# Tuning a nanobody against a YdhG-like protein

The target is a YdhG-like domain-containing protein from *Flavobacterium piscinae*.

Target sequence: MKSESVKTWIDGIKPEHGIMAQKVDGLIKELIPDIQFTTKWHKPSQPLGVPFYGLTDKGWIIAMWSFKNEFAVGFIAGTLLDPEPPVTKMSGPWNRNSNYKARRIDIKNESEFDEKLIRSWIEQAKKLPGWSTIE

Starting nanobody, numbered sequentially along the chain: EVQLQASGGGLVQPGGSLRLSCAASGISVRRNVMSWYRQAPGKQREVVATIFSIGYTLYQDSVEGRFTISRDMAKNTVYLQMNSLKPEDTAVYFCNAFSFDDGPEEYWGQGTQVTVSS

Structure prediction before any mutation:
């Protein structure tokens, strides 16, 4: 199921993760007013899919997850960010490609939500390549 | 069906040059992230060069300045121009495509052997 609004995704996840997701969405829209949104990779264990944010001429650059115990924000050009987001456990080429590695931050609760750091990463990420052009 | 056909490997002397080609079908080199990997005997497969859909390129430190990744969108083909080759570049080279739109899918070509020796 594809969604043009993050609200549907937020309404379907744990409330405590939804609060953090709203904060991330707000920061992205503040810093990148022309950002586009989609959900992809729907499957039975993840029926709402994975939120992706992107720019027409850069592709998809930021993603979010709601895991059992942690909320997560991912950056497609993660290895190009300063400081590099700490979580490297991502499947596929994400972890083995030194030229091109997505990175993630996993956040257990709001007290661990570092708004300044996430804002800085979004500001950097908007200048960097993402996956696939948006059409 | 996605297919990636790599070619252009061979035996060269140190300091020589080779150009690898990866002809793609069933996937667009324009819309997807394309990479060259290599694997030397007894070593893990490692990425050498990557070209993003917007044309941005990244290189492994050991090959930067010597290797150039490029693409020809009319032929749907990715290239790796390898100059100033060294014995440590000896490896099987693989073309790789990462497709985002159809789910996270990774595709591999058959390898092409590059041997650099005196």
């Amino acid at each position: 199921m594809k969604s043009e609004s993050v609200k549907t995704w937020i309404d379907g996840i744990k409330p405590e993760h939804g609060i953090m997701a709203q904060k991330v969405d707000g920061l992205i829209k503040e810093l990148i007013p022309d950002i586009q949104f989609t959900t992809k990779w729907h499957k039975p264990s993840q029926p709402l899919g994975v939120p992706f944010y992107g720019l027409t001429d850069k592709g998809w650059i930021i993603a979010m997850w709601s895991f059992k115990n942690e909320f997560a924000v991912g950056f497609i050009a993660g290895t190009l960010l300063d400081p590099e987001p700490p979580v490297t456990k991502m499947s596929g080429p994400w972890n083995r490609n030194s030229n091109y590695k997505a990175r993630r931050i996993d956040i257990k609760n709001e007290s661990e939500f570092d708004e300044k750091l996430i804002r800085s990463w979004i500001e950097q990420a908007k200048k960097l390549p993402g996956w696939s052009t948006i059409e | 069906e996605v297919q990636l056909q790599a070619s252009g490997g061979g035996l060269v002397q140190p300091g020589g040059s080779l150009r690898l080609s990866c002809a793609a079908s069933g996937i667009s080199v324009r819309r997807n992230v394309m990479s060259w990997y290599r694997q030397a005997p007894g070593k893990q497969r490692e990425v050498v060069a990557t070209i993003f859909s917007i044309g941005y390129t990244l290189y492994q430190d050991s090959v930067e300045g010597r290797f150039t990744i490029s693409r020809d969108m009319a032929k749907n083909t990715v290239y790796l121009q390898m100059n100033s080759l060294k014995p440590e570049d000896t490896a099987v080279y693989f073309c790789n495509a990462f497709s985002f739109d159809d789910g996270p899918e990774e595709y591999w070509g058959q390898g092409t052997q590059v041997t650099v020796s005196s």

All structures and outcomes here are computer predictions, and none has been tested in the lab.

## Mutant 1: R30N/F98H

The binder's Arg30, in CDR1, forms a salt bridge with target Glu135, and its Phe98, in CDR3, rests against target Pro93 and Trp131. The calculation disfavors the mutant, so the starting design remains the current lead. No reliable complex emerges. Losing the charge could be responsible, as could putting a polar ring on a hydrophobic patch.

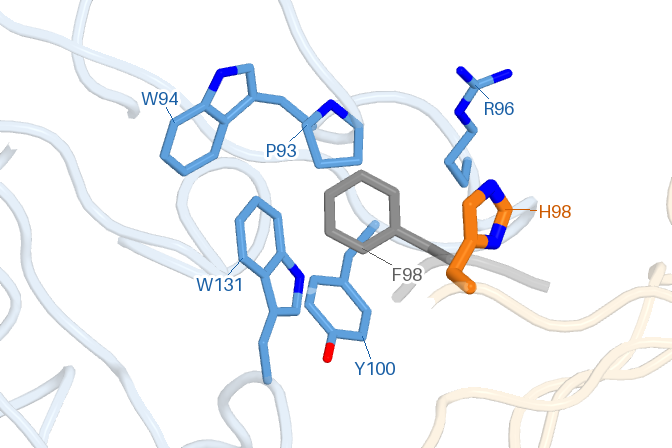
F98H near target Pro93, Arg96 and Trp131, with the old side chain in gray, the new one in orange and target residues in blue. Here and below, any dashes link polar atoms that lie close in one sampled model; the description keeps to bonds found in a majority of the models.

## Mutant 2: F98L/G103R

Binder Phe98 is replaced again, along with Gly103, which only grazes target Trp41. This pair underperforms in silico, and its placement is uncertain. Leucine keeps the hydrophobicity but may miss the flat ring's fit against the target's Pro93 and Trp131. Arginine also brings bulk and positive charge into CDR3.

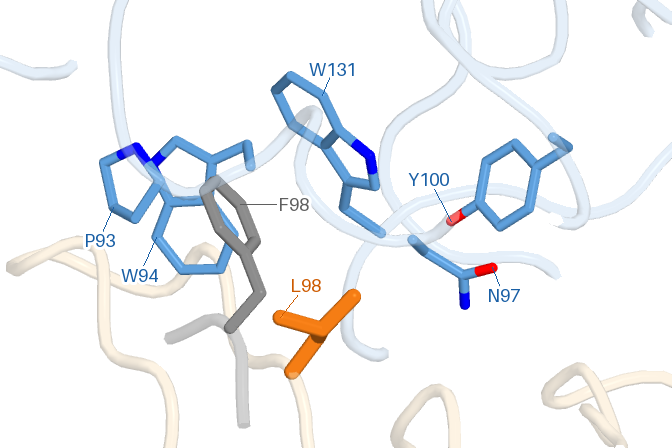
F98L with target Pro93, Trp94 and Trp131.

## Mutant 3: F52L/D101P

In the binder's CDR2, Phe52 lies against target Tyr100 and Pro129, while Asp101 in CDR3 pairs with target Lys40. The result is disfavored by the calculation, with no dependable binding mode. Leucine gives up an aromatic face, and proline removes a charge while constraining the loop. Either could hurt.

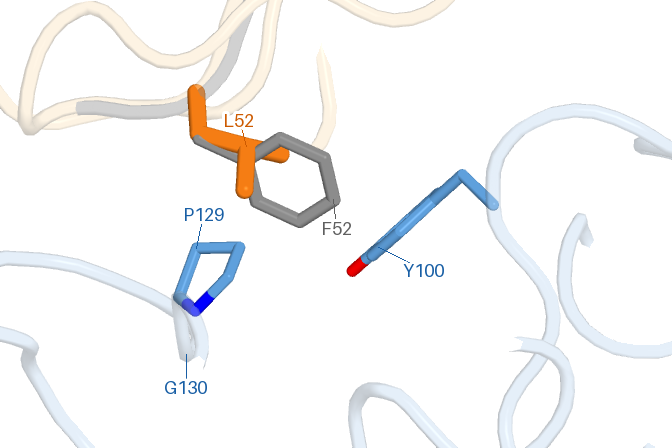
F52L overlaid on the starting pose, beside target Tyr100, Pro129 and Gly130.

## Mutant 4: I54G/F100I

Binder Ile54, in CDR2, contacts target Lys58 and Pro129. Binder Phe100, in CDR3, sits in a pocket of the target's Lys40, Trp41, Phe52, Trp60, Trp131 and Ser132, with a backbone hydrogen bond to Trp41. The mutant outperforms in silico and becomes the current lead.

Ile100 keeps the aromatic neighbors and adds a backbone hydrogen bond to target Ser132, while Gly54 just brushes target Asp57. In CDR1, Asn32 gains a hydrogen bond to target Ser132, and the backbone of Arg31 switches from that residue to target Thr133. Smaller side chains may let the loops settle closer, though neither replacement can be credited alone.

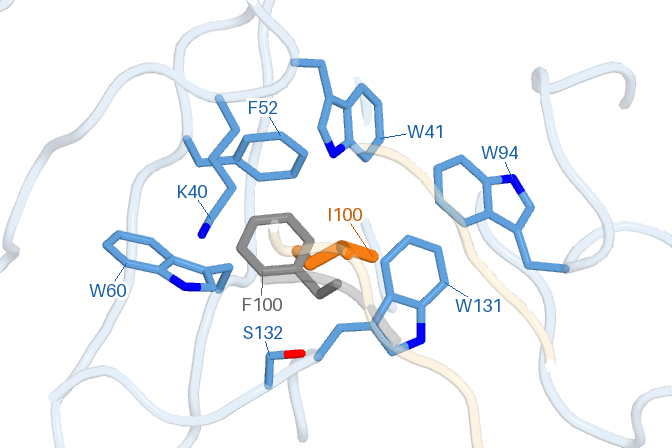
F100I among target Lys40, Trp41, Phe52, Trp60 and Trp131.

## Mutant 5: F52V/S99Q

Binder Phe52 now touches target Trp131 as well as Tyr100 and Pro129, and Ser99 in CDR3 makes marginal contact with target Ser132. The calculation strongly disfavors this combination and cannot place it with confidence. Valine is probably too short to span the patch, and glutamine may crowd the base of CDR3.

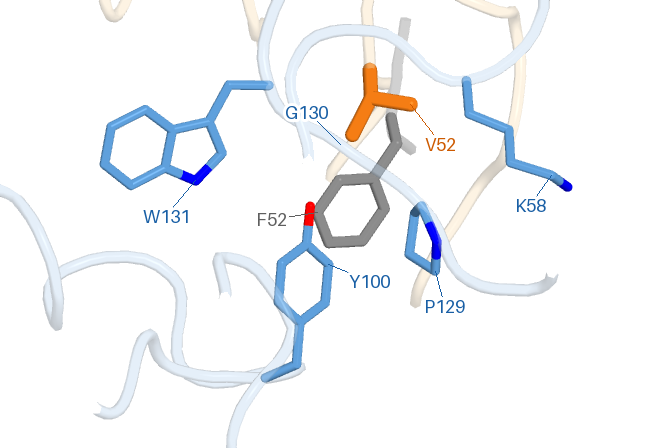
F52V with target Tyr100, Pro129 and Trp131.

## Mutant 6: R31K/N32Q/S53P

Binder Arg31 hydrogen-bonds to the backbone of target Thr133 and forms a salt bridge with Glu135. Its CDR1 neighbor Asn32 hydrogen-bonds to target Ser132, and Ser53 in CDR2 leans on target Ser132 and Thr133. Favored by the calculation, this mutant takes over as the current lead.

Lys31 keeps the salt bridge, lies along target Thr133 and pairs its backbone with those of both Ser132 and Thr133. Gln32 preserves the hydrogen bond, and Pro53 rests on target Thr133. The gain may come from better backbone pairing with the target's tail, or from a stiffer CDR2.

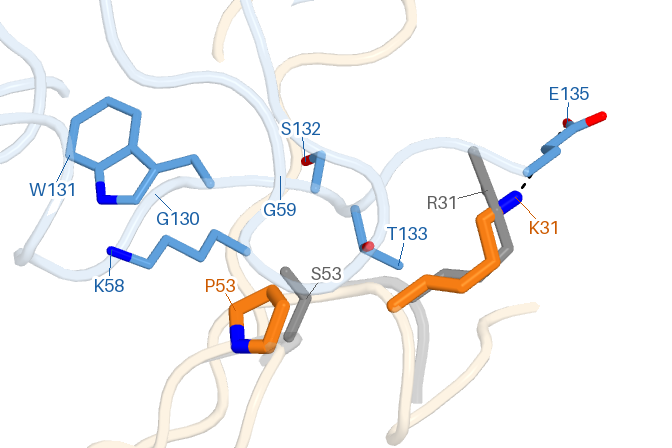
R31K and S53P beside target Ser132, Thr133 and Glu135.

## Mutant 7: T50N/D101Y/D102S

On the binder, Thr50 in CDR2 hydrogen-bonds to target Asn97, Asp101 pairs with target Lys40, and Asp102 skims target Trp41. In silico, the mutant underperforms by a wide margin and has no trustworthy pose. Stripping both acids from a loop near a target lysine is a plausible cause, but tyrosine's bulk or the altered reach at position 50 could also matter.

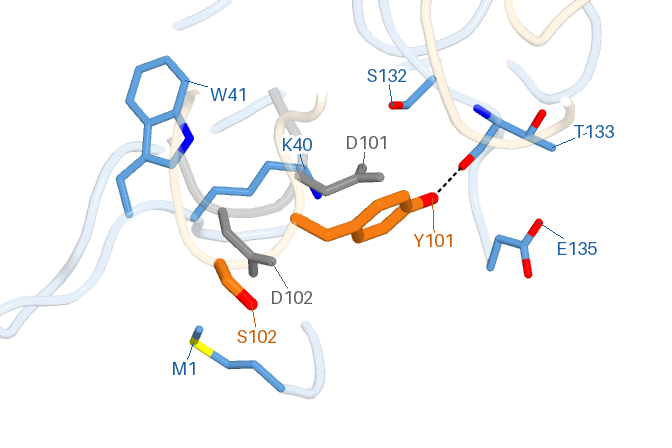
D101Y and D102S near target Lys40, Trp41 and Ser132.

## Mutant 8: K31S/F52W

Binder Lys31 runs along the target's tail to Glu135, and binder Phe52 covers target Tyr100, Pro129 and Trp131. These replacements are heavily disfavored by the calculation, which leaves the docking unresolved. Serine lacks lysine's reach and charge, and tryptophan may be too large for the space phenylalanine fills.

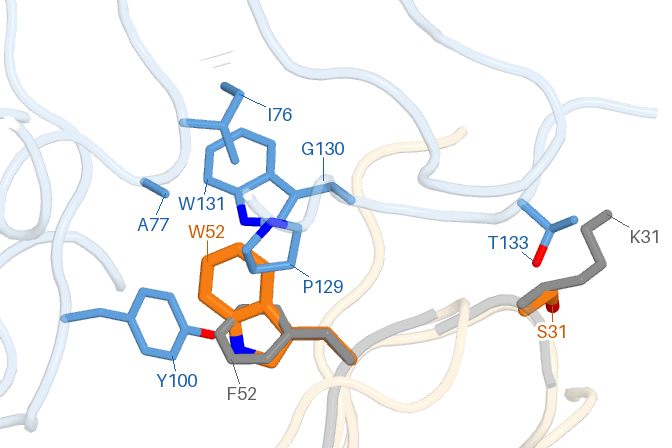
F52W and K31S with target Tyr100, Pro129, Trp131 and Thr133.

## Mutant 9: K31A/F52Y/D102Y

The same binder residues, Lys31 and Phe52, change together with Asp102, at the edge of target Trp41. The mutant badly underperforms in silico, without a credible complex. Tyrosine adds only a hydroxyl at position 52, so that site may be tight. With Lys31 truncated and a CDR3 acid removed too, that remains a guess.

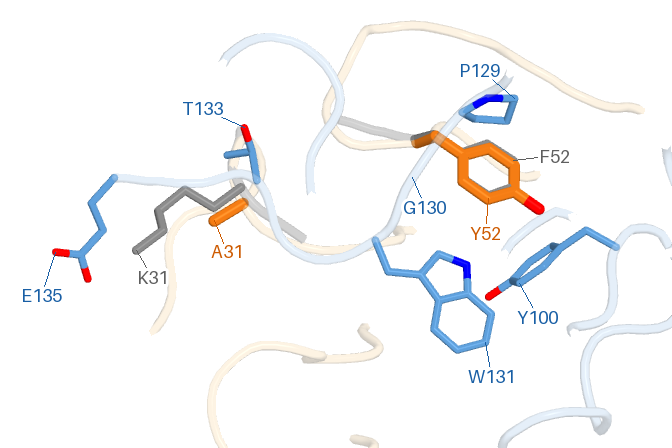
F52Y and K31A overlaid on the current lead's pose, near target Tyr100, Pro129, Thr133 and Glu135.

## Mutant 10: F52L/G103P

Leucine again replaces binder Phe52 on the target's Tyr100, Pro129 and Trp131, while proline replaces Gly103 near target Trp41. The calculation disfavors this sharply and settles on no firm orientation. The loss shared with mutant 3 suggests the ring matters, although both mutants also put a proline into CDR3.

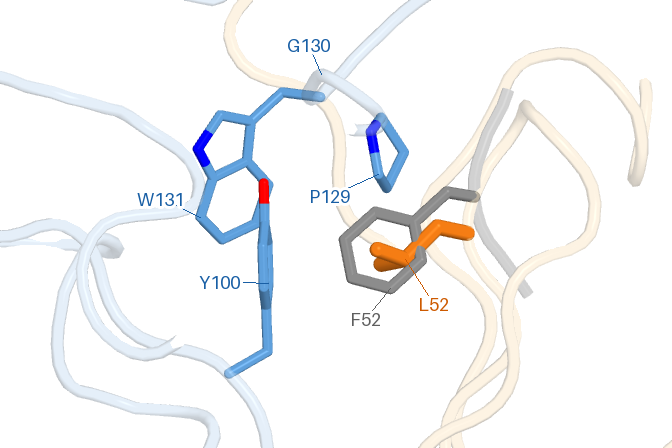
F52L with target Tyr100, Pro129 and Trp131.

## Mutant 11: G54D/D101H/G103S

Binder Gly54 and Gly103 lightly touch target Asp57 and Trp41, respectively, and Asp101 holds the salt bridge to target Lys40. This set underperforms severely in silico, and its binding mode is unclear. An aspartate at 54 could be repelled by target Asp57, while histidine removes negative charge from CDR3.

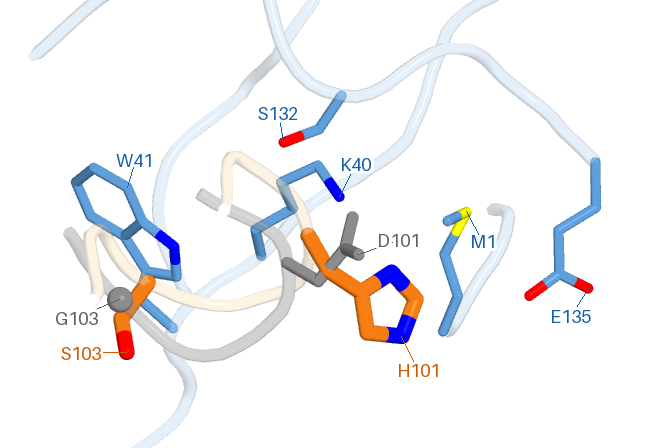
D101H and G103S overlaid on the current lead's pose, near target Lys40, Trp41 and Ser132.

## Mutant 12: D102E/G103E

Binder Asp102 and Gly103 both have only slight contact with target Trp41. The calculation favors the double glutamate, which is carried forward as the current lead.

Glu102 makes a backbone hydrogen bond to target Trp41, while Glu103 stays peripheral. Elsewhere, framework Tyr37 meets target Asn97 and hydrogen-bonds to its backbone, and binder Gly54 pairs backbones with target Asp57. The salt bridge from binder Asp101 to target Lys40 disappears, so that particular pairing looks dispensable. A small reseating of the whole nanobody, perhaps helped by the extra negative charge, may explain the gain.

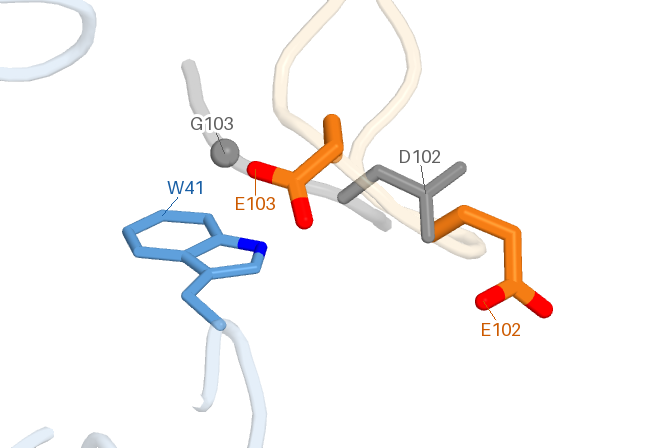
D102E and G103E beside target Trp41.

## Mutant 13: D101Y/E103N

Binder Asp101 now sits loosely by target Lys40, Ser132 and Thr133, and Glu103 stays at the fringe of target Trp41. The mutant falls far behind in silico, with no convincing pose. Such light contacts do not explain so large a drop. The loop's overall charge or shape may be what counts.

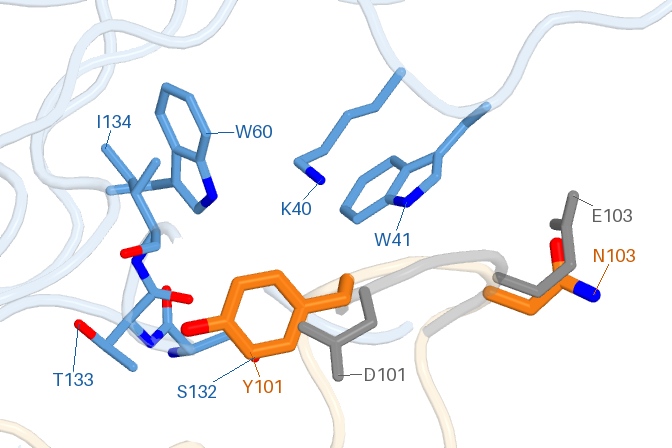
D101Y and E103N overlaid on the current lead's pose, near target Lys40, Trp41, Ser132 and Thr133.

## Mutant 14: T50N/F52S

In the current lead, binder Thr50 hydrogen-bonds to target Asn99, and binder Phe52 rests on target Tyr100 and Pro129. The pair is strongly disfavored by the calculation.

Asn50 still touches target Asn99, but without the hydrogen bond. Ser52 keeps target Pro129 and loses Tyr100, and binder Lys31 no longer lies against target Thr133. Weaker anchoring in CDR2 probably loosens the neighboring loop as well.

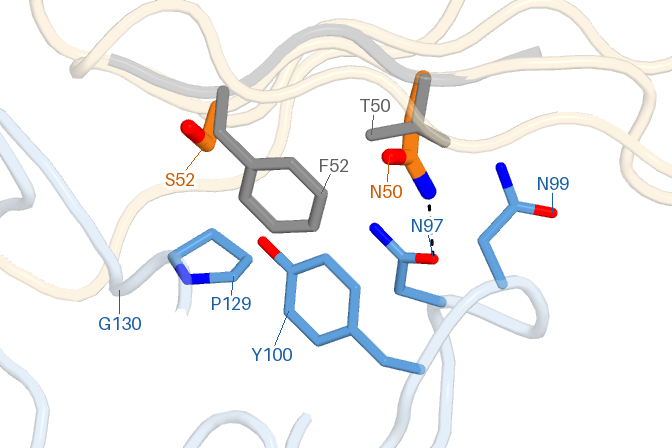
F52S and T50N with target Asn97, Asn99, Tyr100 and Pro129.

## Mutant 15: K31P/D101L

Binder Lys31 pairs its backbone with target Thr133 and lies against Thr133 and Glu135, now without a salt bridge. Binder Asp101 remains loosely near target Lys40, Ser132 and Thr133. The mutant greatly underperforms in silico and cannot be positioned reliably. Proline has no backbone NH to donate and, like serine and alanine, lacks lysine's reach. Leucine again takes an acid out of CDR3.

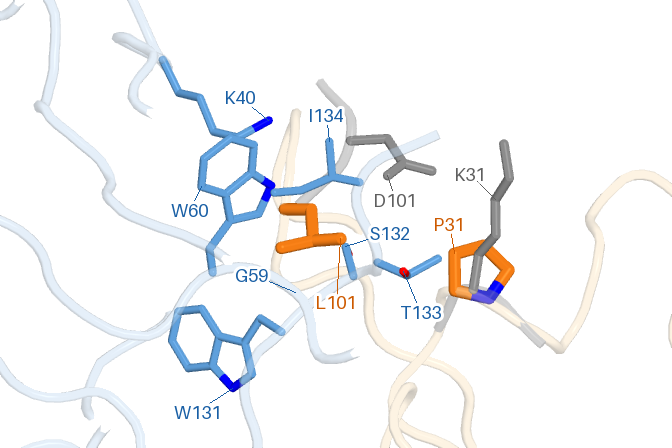
K31P and D101L overlaid on the current lead's pose, near target Lys40, Ser132 and Thr133.

## Mutant 16: T50I/F98H

Binder Thr50 supplies the hydrogen bond to target Asn99, and binder Phe98 contacts target Pro93, Arg96 and Trp131. The calculation disfavors the mutant by a large margin, leaving the complex in doubt. Isoleucine has no hydroxyl for that bond, and histidine, also part of mutant 1, probably covers the patch less well than phenylalanine.

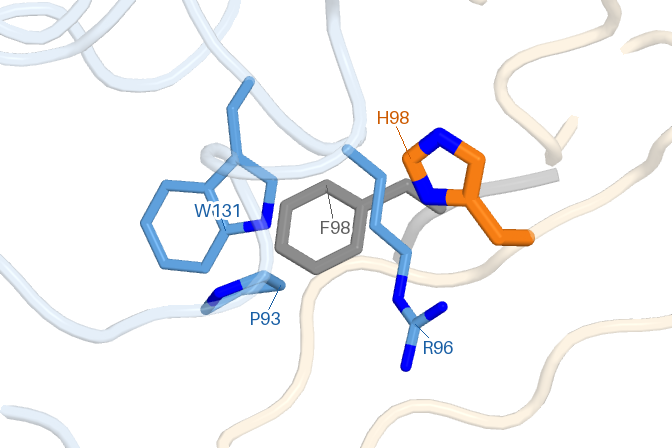
F98H with target Pro93, Arg96 and Trp131.

## Mutant 17: F52R/I100M

Binder Phe52 lies on target Tyr100 and Pro129. Binder Ile100 fills the target's aromatic pocket, its backbone hydrogen-bonded to Lys40 and Ser132. The mutant performs far worse in silico, and no well-defined complex forms. Arginine puts charge on a largely nonpolar patch, and flexible methionine may fit the pocket less snugly. Since every mutant altering position 52 has lost, methionine need not be at fault.

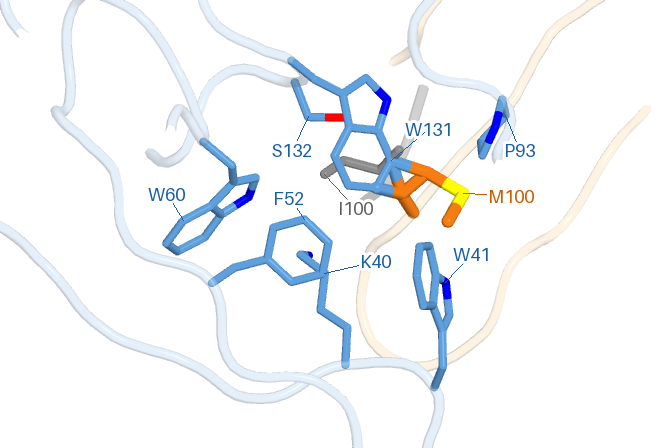
I100M among target Lys40, Trp41, Phe52, Trp60 and Trp131.

## What this target wants from a binder

The best design is mutant 12, which carries R31K/N32Q/S53P/I54G/F100I/D102E/G103E. It far outperforms the starting nanobody in silico, and its interface is predicted with confidence.

Final sequence: EVQLQASGGGLVQPGGSLRLSCAASGISVRKQVMSWYRQAPGKQREVVATIFPGGYTLYQDSVEGRFTISRDMAKNTVYLQMNSLKPEDTAVYFCNAFSIDEEPEEYWGQGTQVTVSS

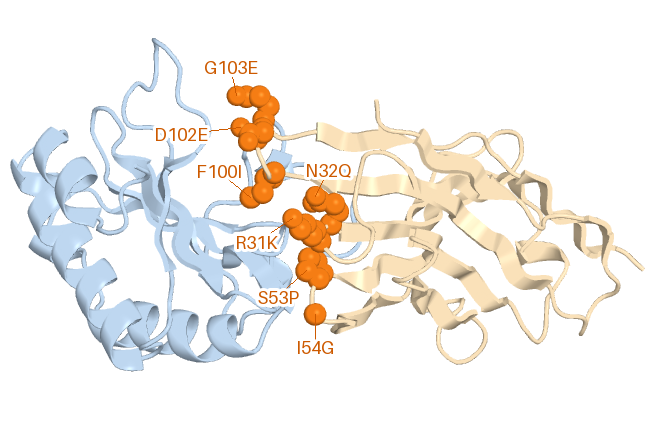
The final complex, with the target in pale blue, the binder in pale orange and side chains that differ from the start as orange spheres.

Replacements always came in groups, so preferences at single positions are inferences. The predictions favor a hydrophobic center: a compact, branched isoleucine at binder position 100 in the pocket of the target's Trp41, Phe52, Trp60 and Trp131. They also favor keeping phenylalanine at binder position 52, against target Tyr100 and Pro129, and at 98, against target Pro93 and Trp131.

Around that center, the favored design has a long, basic residue at 31, a hydrogen-bonding amide at 32 and proline at 53, all along the target's tail. Glycine at 54 lets the backbone approach target Asp57, and the hydroxyl of Thr50 reaches target Asn99. CDR3 does best with acids at 101 to 103, and binder Glu106 retains its salt bridge to target Arg96.

The predictions argue against changing the binder's Phe52 or Phe98, shortening position 31, replacing Thr50, placing an acid beside target Asp57, or taking negative charge out of CDR3.